Researcher: The target is an MPN domain-containing protein from an unclassified Armatimonadota bacterium, possibly just one domain of it, and the design is a 65-residue minibinder.

Target sequence: MVVREGTGWARLQRAGVASGTPIDLLTLALCRDPQDLEATEPHAAHLLRQYRMRQLGDVSTAELQERVGMDAYESLRFLATLELGRRVGASSHGEVSTITGDKDAYEAVKHIEDAKQEKVITVLLDTKNHILGTITVHIGTLDASLIGPREVFRDAVRENAAALVVAHNHPSGDPTPSPEDIAVTKRLNEVGEILGIRLLDHIIVGKGKYVSLRKEGKF

Starting binder: MSRSDIEERIEKVREKIRFVKRLYRYYDKNGVSDDDDDDIFDFLMDMVDKYMVLKDEDEAERRRR

Predicted structure:
């Protein structure tokens, strides 16, 4: 096997697609043949300058043909892959698309139960509590300050969310909140009130069970 | 500083937060670059931090009564 260091291809093959930067992933997605990866990268870079990540699915087939040199079939195939990815992402929330209580919030985040490290996510909501998206805020050992207002609210403000749910798992399987979990939740609630982005709940996910800090009256 | 002075400063910071948040949304909607968006967000959160410090001081003063 020939390794091509300049395209990130070798790293993706060895470490998987999750290791890829946006330009690595987009270059691979636009390219039909590994021989063309280097020639394709400038096109991927161009699209990333023109579109925010959330807007990549809005690229027209005409633009892909004119700027990237795809034919009509290749353009549709690329966009279909993005749409399938969007649908896969939406289905990872199970059947929940609207959050009306702690059980809905848990259903939307219970997939992090299996994470081997602590994983912090936010679920962004619109004014009707429809899920706009899920953002991974942190993966790995949580030291004292990694769940902070900046990390939690950055994308919520950017996406103009009306509300959010914060969630994290305890790899031990025990969802009992620590004093730090409670303290950070109270602070996030105050920041949310200032920003006009309500913190609906903080869900702590264990093994087959959860704690809702709002239902427990902790904030 | 007196209790009313703290309350006045808190409200002034809150007004600035509201203003900067509207400014950030305006620039994001109108295609300001991601780097400029990050700078405005950092400024917004600096003001939120200032607000939280003032609120903590105000709460501490109430408890000493």
């Amino acid at each position: 096997m020939v390794v091509r260091e300049g395209t990130g291809w070798a790293r993706l093959q060895r470490a998987g697609v999750a290791s890829g930067t946006p330009i690595d992933l987009l270059t691979l997605a636009l390219c039909r043949d590994p021989q063309d990866l280097e020639a394709t990268e400038p096109h991927a870079a161009h699209l990333l300058r023109q579109y925010r990540m959330r807007q990549l699915g809005d690229v027209s087939t005409a633009e892909l043909q004119e700027r990237v040199g795809m034919d009509a079939y290749e353009s549709l195939r690329f966009l279909a892959t993005l749409e399938l990815g969007r649908r896969v992402g939406a289905s990872s929330h199970g059947e929940v698309s609207t959050i009306t209580g702690d059980k809905d919030a848990y259903e939307a985040v219970k997939h992090i139960e299996d994470a081997k490290q602590e994983k912090v996510i936010t679920v962004l909501l619109d004014t009707k509590n429809h899920i706009l998206g899920t953002i991974t805020v942190h993966i790995g050992t949580l030291d004292a300050s990694l769940i902070g207002p900046r990390e939690v609210f950055r994308d919520a403000v950017r996406e103009n969310a009306a509300a959010l749910v914060v969630a994290h798992n305890h790899p031990s399987g025990d969802p009992t909140p620590s004093p730090e979990d409670i303290a950070v939740t109270k602070r996030l609630n105050e920041v949310g009130e200032i920003l006009g982005i309500r913190l609906l709940d903080h869900i702590i996910v264990g093994k087959g069970k959860y704690v809702s800090l709002r239902k427990e009256g902790k904030f | 500083m007196s209790r009313s002075d703290i309350e006045e400063r808190i409200e002034k910071v809150r007004e600035k937060i509201r203003f900067v948040k509207r400014l950030y949304r305006y620039y994001d909607k109108n295609g300001v670059s991601d780097d400029d968006d990050d700078d405005i967000f950092d400024f917004l959160m600096d003001m939120v931090d200032k607000y939280m410090v003032l609120k903590d001081e105000d709460e501490a003063e109430r408890r000493r009564r």

What is the site like?

Modeller: It is mostly helical. The target's R150, R154 and R158 form a positively charged stretch beside a nonpolar patch that includes P149, F153, V157, V191, I194 and L195. The binder lays two helices against this surface. None of these binders has been made or assayed, so structures and binding outcomes alike are predictions.

Researcher: The binder's M45, in helix 2, rests against the target's P149 and R150. What does M45F do?

Modeller: Predicted binding is unchanged. The ring also reaches the target's F153, V157 and L195, but the binder's F41 loses touch with R150 and F153, so gains and losses may cancel. The starting design stays.

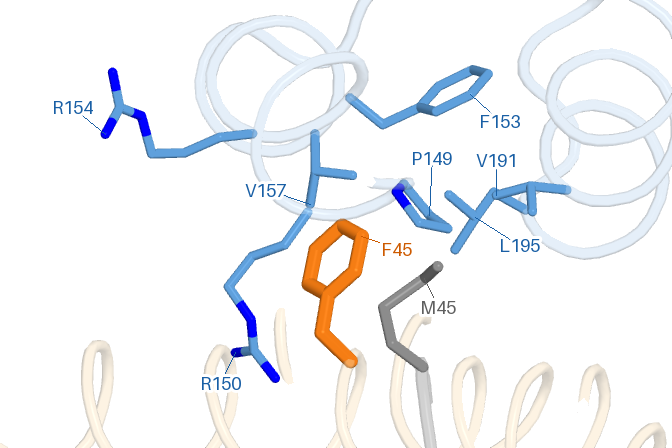
M45F near the target's P149, R150, F153 and L195, with the old side chain in gray, the new one in orange and target residues in blue. In every panel, a dashed line is a polar contact in that particular model; the discussion ignores those that don't recur across predictions.

Researcher: What about R14M+F41Y? The binder's R14, in helix 1, has no lasting contact, while F41, in helix 2, lies against the target's R150, F153, R154 and V157.

Modeller: The pair is predicted to improve binding, giving a new best design so far. M14 meets the target's I194, a suitable nonpolar partner. Y41 keeps the ring's contacts and adds hydrogen bonds to the backbone of R150 and R154. Either substitution could be responsible.

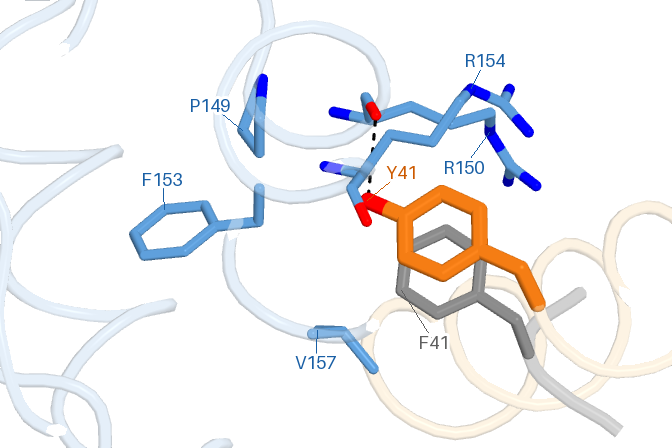
F41Y beside the target's R150, F153, R154 and V157.

Researcher: In binder helix 2, D38 forms salt bridges with the target's R154 and R158. D42 forms them with R150 and R154, and has a backbone hydrogen bond with R150. How does D38E+D42N fare?

Modeller: Predicted binding is about the same, and neither is kept. E38 preserves its salt bridges, and neutral N42 still hydrogen-bonds to R150, suggesting that position 42 can do without a charge.

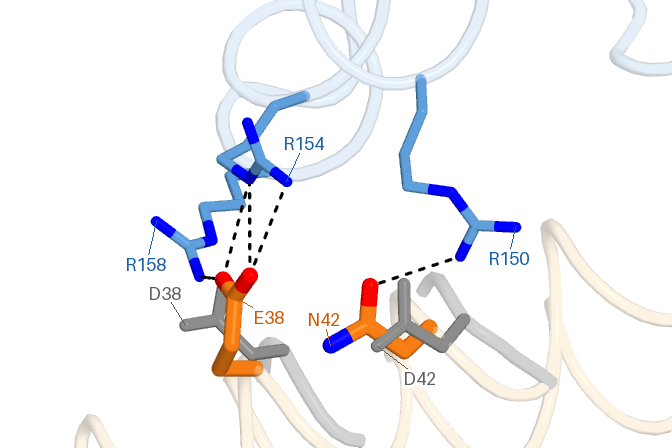
D38E and D42N with the target's R150, R154 and R158.

Researcher: With M14 and Y41 present, the binder's M45 touches the target's P149, R150 and L195. What does M45F do here?

Modeller: It comes out ahead in the prediction and is carried forward. F45 contacts P149, R150 and V191. Elsewhere, the binder's Y24 gains a backbone hydrogen bond with N160 and D37 a salt bridge with R158, though other contacts disappear. The same substitution was neutral before, so its value seems to depend on the surrounding residues.

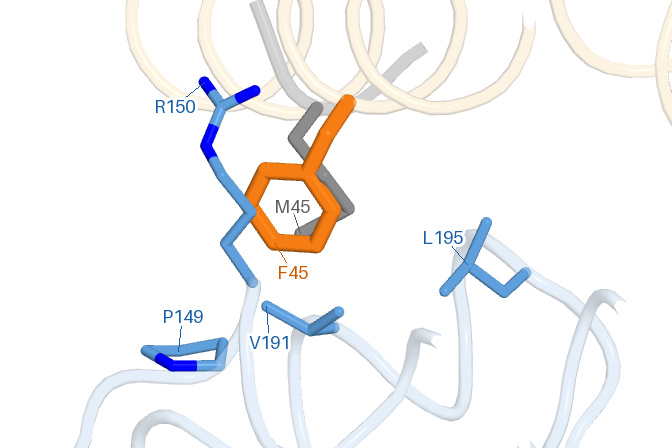
M45F among the target's P149, R150, V191 and L195.

Researcher: Take Y24F+F45M. Besides its bond with N160, the binder's Y24, in helix 1, leans on the target's V157 and R158; F45 has the contacts you just described.

Modeller: Predicted binding is weaker, so Y24 and F45 stay. F24 keeps V157 and R158 but loses the N160 bond, and M45 trades V191 for L195. Undoing the previous gain could explain this, though the share of Y24F is unknown.

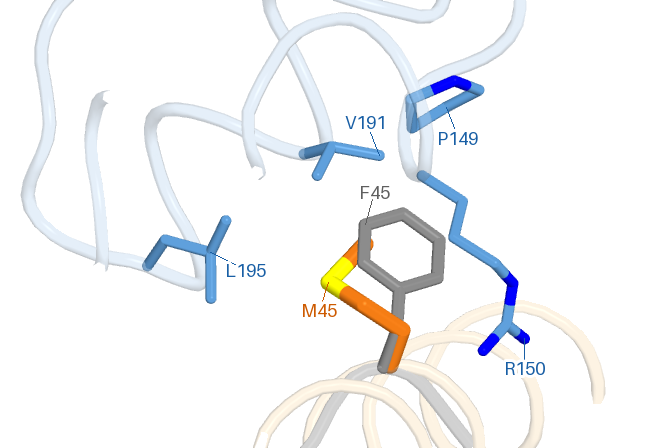
F45M among the target's P149, R150, V191 and L195.

Researcher: And Y27E+F45W? The binder's Y27, in helix 1, has no regular partner, and F45 still sits by the target's P149, R150 and V191.

Modeller: This mutant falls far behind in the prediction. E27 finds no partner either, and W45 touches the same residues as F45, but the binder shifts. Its Y24 loses N160, Y41 loses F153 and D46 loses a salt bridge with R150. The larger ring may fit poorly, although Y27E could also contribute.

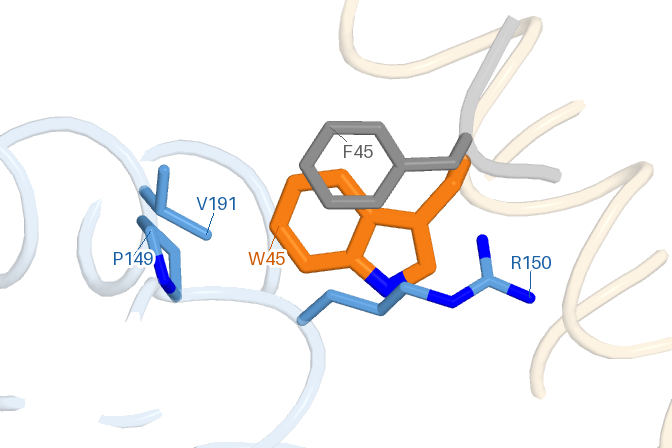
F45W by the target's P149, R150 and V191, with the old binder superimposed on the new pose.

Researcher: The binder's K21, in helix 1, hydrogen-bonds to the backbone of the target's L195, and M52, in helix 2, covers V191 and I194. What happens with K21F+M52L?

Modeller: Predicted binding is much weaker, and the pair is dropped. F21 touches V157 and L195 but cannot donate lysine's hydrogen bond. The shorter, branched L52 leaves the nonpolar patch for the target's R187. Either loss might matter.

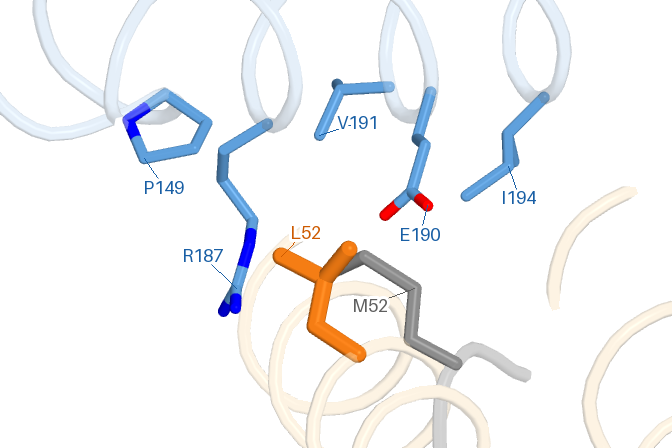
M52L near the target's R187, E190, V191 and I194.

Researcher: Consider D28W+D42Q+F45E. The binder's D28, in helix 1, only grazes the target's N160, D42 pairs with R150 and R154, and F45 contacts P149, R150 and V191.

Modeller: Predicted binding is improved, and this becomes the best design so far. In a shifted pose, W28 spreads over the target's G20, T21, P22 and R158. Q42 hydrogen-bonds to R150, while E45 lies along that arginine and forms a salt bridge with it. The binder's Y24 also gains a hydrogen bond to R158. Both the added ring surface and the relocated charge could help, but the credit cannot be divided.

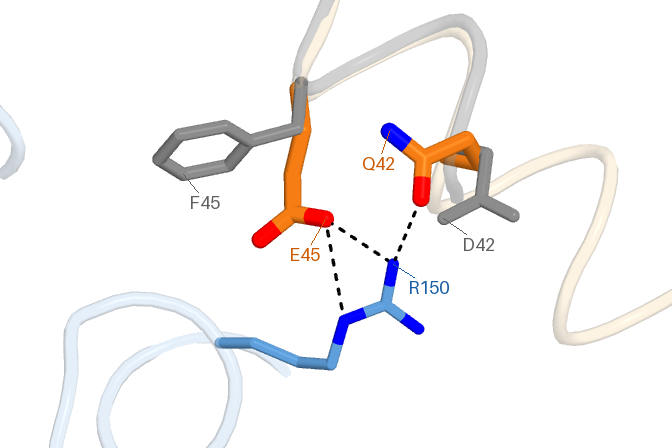
F45E and D42Q beside the target's R150, with the old binder superimposed on the new pose.

Researcher: The binder's Y24 now touches the target's R154, V157 and R158, D37 in helix 2 forms salt bridges with R154 and R158, and E45 pairs with R150. What of Y24F+D37V+E45F?

Modeller: It is predicted to impair binding severely. F24 cannot make the hydrogen bond to R158, V37 only brushes R154, and F45 swaps the salt bridge for contact with P149, R150, V191 and L195. The added nonpolar contact apparently does not repay the lost polar bonds.

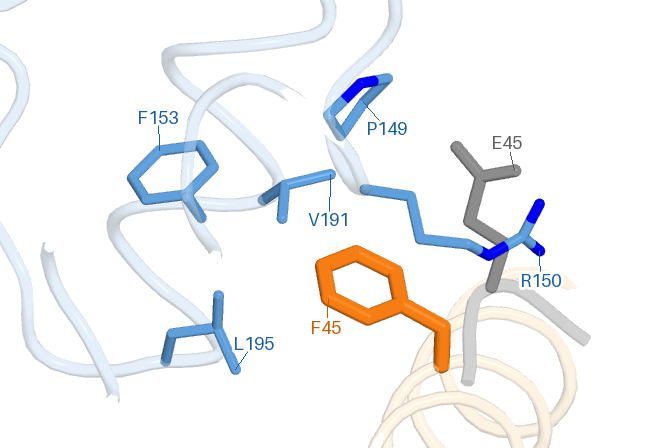
E45F near the target's P149, R150, V191 and L195.

Researcher: Suppose Y24 stays, and D37V+E45F replaces just those acidic partners of the target's arginines.

Modeller: Predicted binding is reduced relative to the best design so far, though less steeply. V37 has no stable contact, and F45 meets P149, R150 and V191 without a salt bridge. Comparison with the previous mutant suggests that the Y24 hydroxyl helps in this setting.

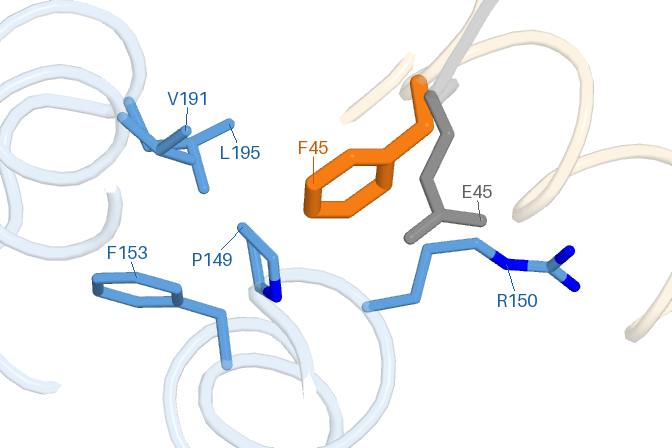
E45F with the target's P149, R150, F153 and V191.

Researcher: What about Y24F+E45F+D46E? The binder's Y24 and E45 bond to the target's R158 and R150 respectively, while D46, in helix 2, now has no consistent contact.

Modeller: That comes out behind in the prediction, even with D37 retained. E46 remains unpartnered, F24 loses R154 and the hydrogen bond to R158, and F45 again lies on the nonpolar patch. The lost bonds to arginine are the likely cost, so the best design so far stands.

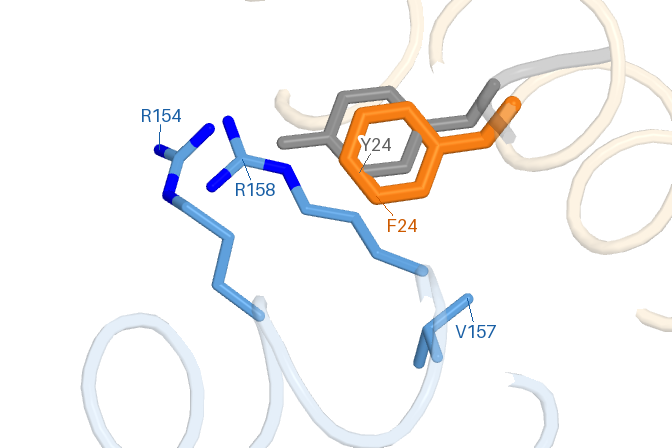
Y24F against the target's R154, V157 and R158.

Researcher: The binder's R25, in helix 1, touches the target's V157 and R158 and hydrogen-bonds to N160. E45 pairs with R150, and Y51, in helix 2, rests on I194. How does R25Q+E45D+Y51S do?

Modeller: Predicted binding is greatly reduced. Q25 bonds to N160 and the backbone of V157 but loses R158. D45 touches R150 without a salt bridge, and S51 still meets I194 with a much smaller side chain. The binder's D37 and D38 also lose their salt bridges with R154. Shorter side chains may lack the reach, but none can be singled out.

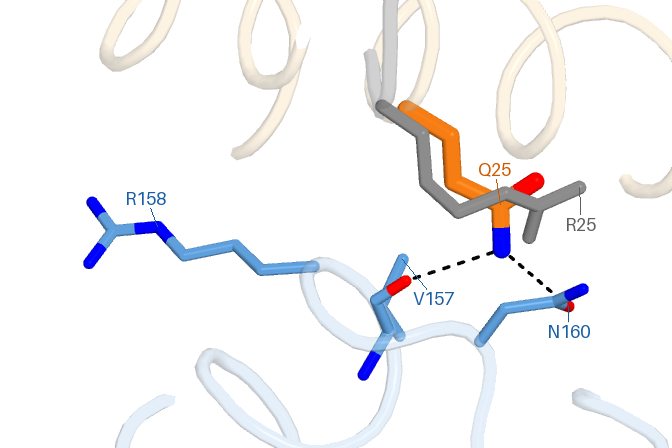
R25Q beside the target's V157, R158 and N160.

Researcher: The binder's Q42 hydrogen-bonds to the target's R150. What does Q42S do alone?

Modeller: Predicted binding is essentially unchanged, and Q42 stays. Serine hardly reaches R150, so that hydrogen bond appears dispensable.

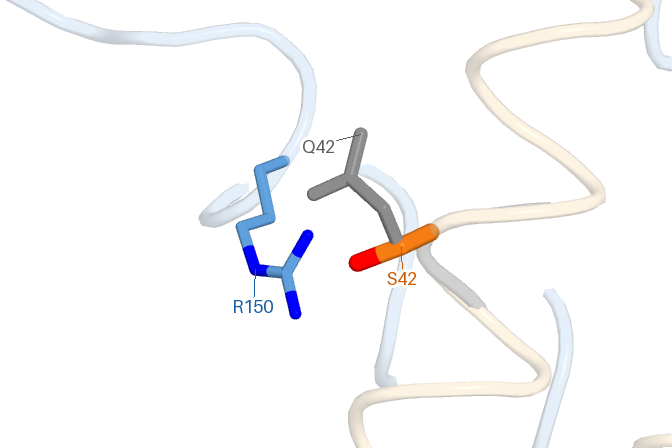
Q42S next to the target's R150.

Researcher: And Q42L, replacing the same partner of R150?

Modeller: Leucine is predicted to impair binding. It too makes only glancing contact with R150, and the binder's Y41 loses V157. Since serine also gives up the hydrogen bond, that loss is an unlikely explanation. A nonpolar side chain may simply suit these charged surroundings poorly.

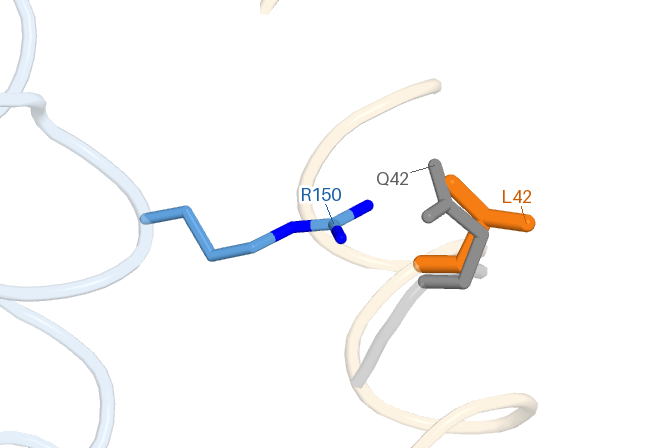
Q42L next to the target's R150.

Researcher: Take L23E+Y24F. The binder's L23, in helix 1, makes no sustained target contact, whereas Y24 touches R154 and V157 and hydrogen-bonds to R158.

Modeller: The mutant lands far behind in the prediction, and its placement is too uncertain for contacts to explain why. Other Y24F mutants retain a defined pose, so L23E may contribute, perhaps by disturbing the binder's own fold.

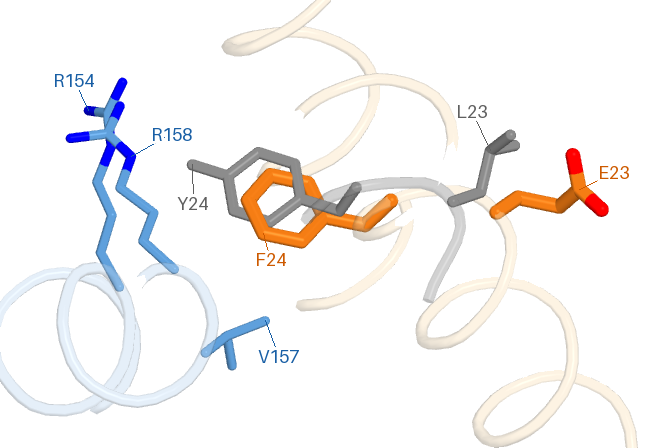
L23E and Y24F with the target's R154, V157 and R158.

Researcher: Which design is best overall?

Modeller: The one carrying R14M+D28W+F41Y+D42Q+M45E relative to the start. Its predicted binding is much stronger than the starting design's, and its interface is modelled with confidence.

Final binder: MSRSDIEERIEKVMEKIRFVKRLYRYYWKNGVSDDDDDDIYQFLEDMVDKYMVLKDEDEAERRRR

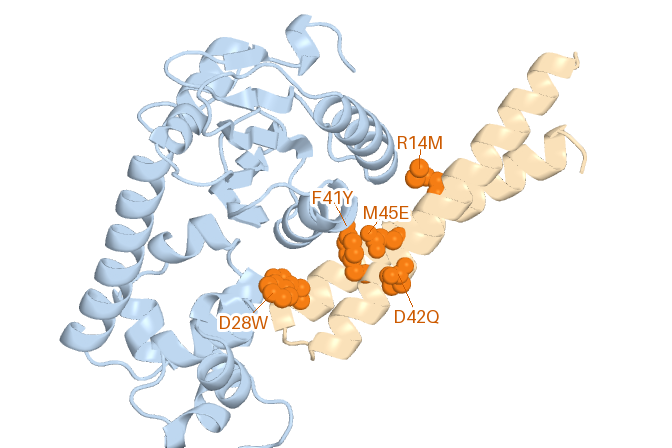
The whole final complex, with the target in pale blue, the binder in pale orange and side chains that differ from the start as orange spheres.

Researcher: So what does this target want from a binder?

Modeller: The predictions favor acidic and hydrogen-bonding partners for its arginines. On the binder, that means D37 and D38 facing R154, E45 reaching R150, and tyrosines at 24 and 41 bonding to R158 and the R154 backbone. Alongside them, the binder's M14, L44, V48, Y51 and M52 cover the nonpolar patch, and W28 extends to the target's G20, T21 and P22. The binder's K21 and R25 supply hydrogen bonds to the L195 backbone and N160. Much of this evidence comes from combined substitutions or modelled contacts alone.

Binder position 42 tolerates several polar side chains but disfavors leucine. Position 45 depends on context: phenylalanine helps in one earlier setting, but every mutant replacing E45 in the final design fares worse. The predictions also caution against tryptophan there, removing the Y24 hydroxyl, trading hydrogen bonds and salt bridges for nonpolar contact at 21 and 37, and shortening several interface side chains at once.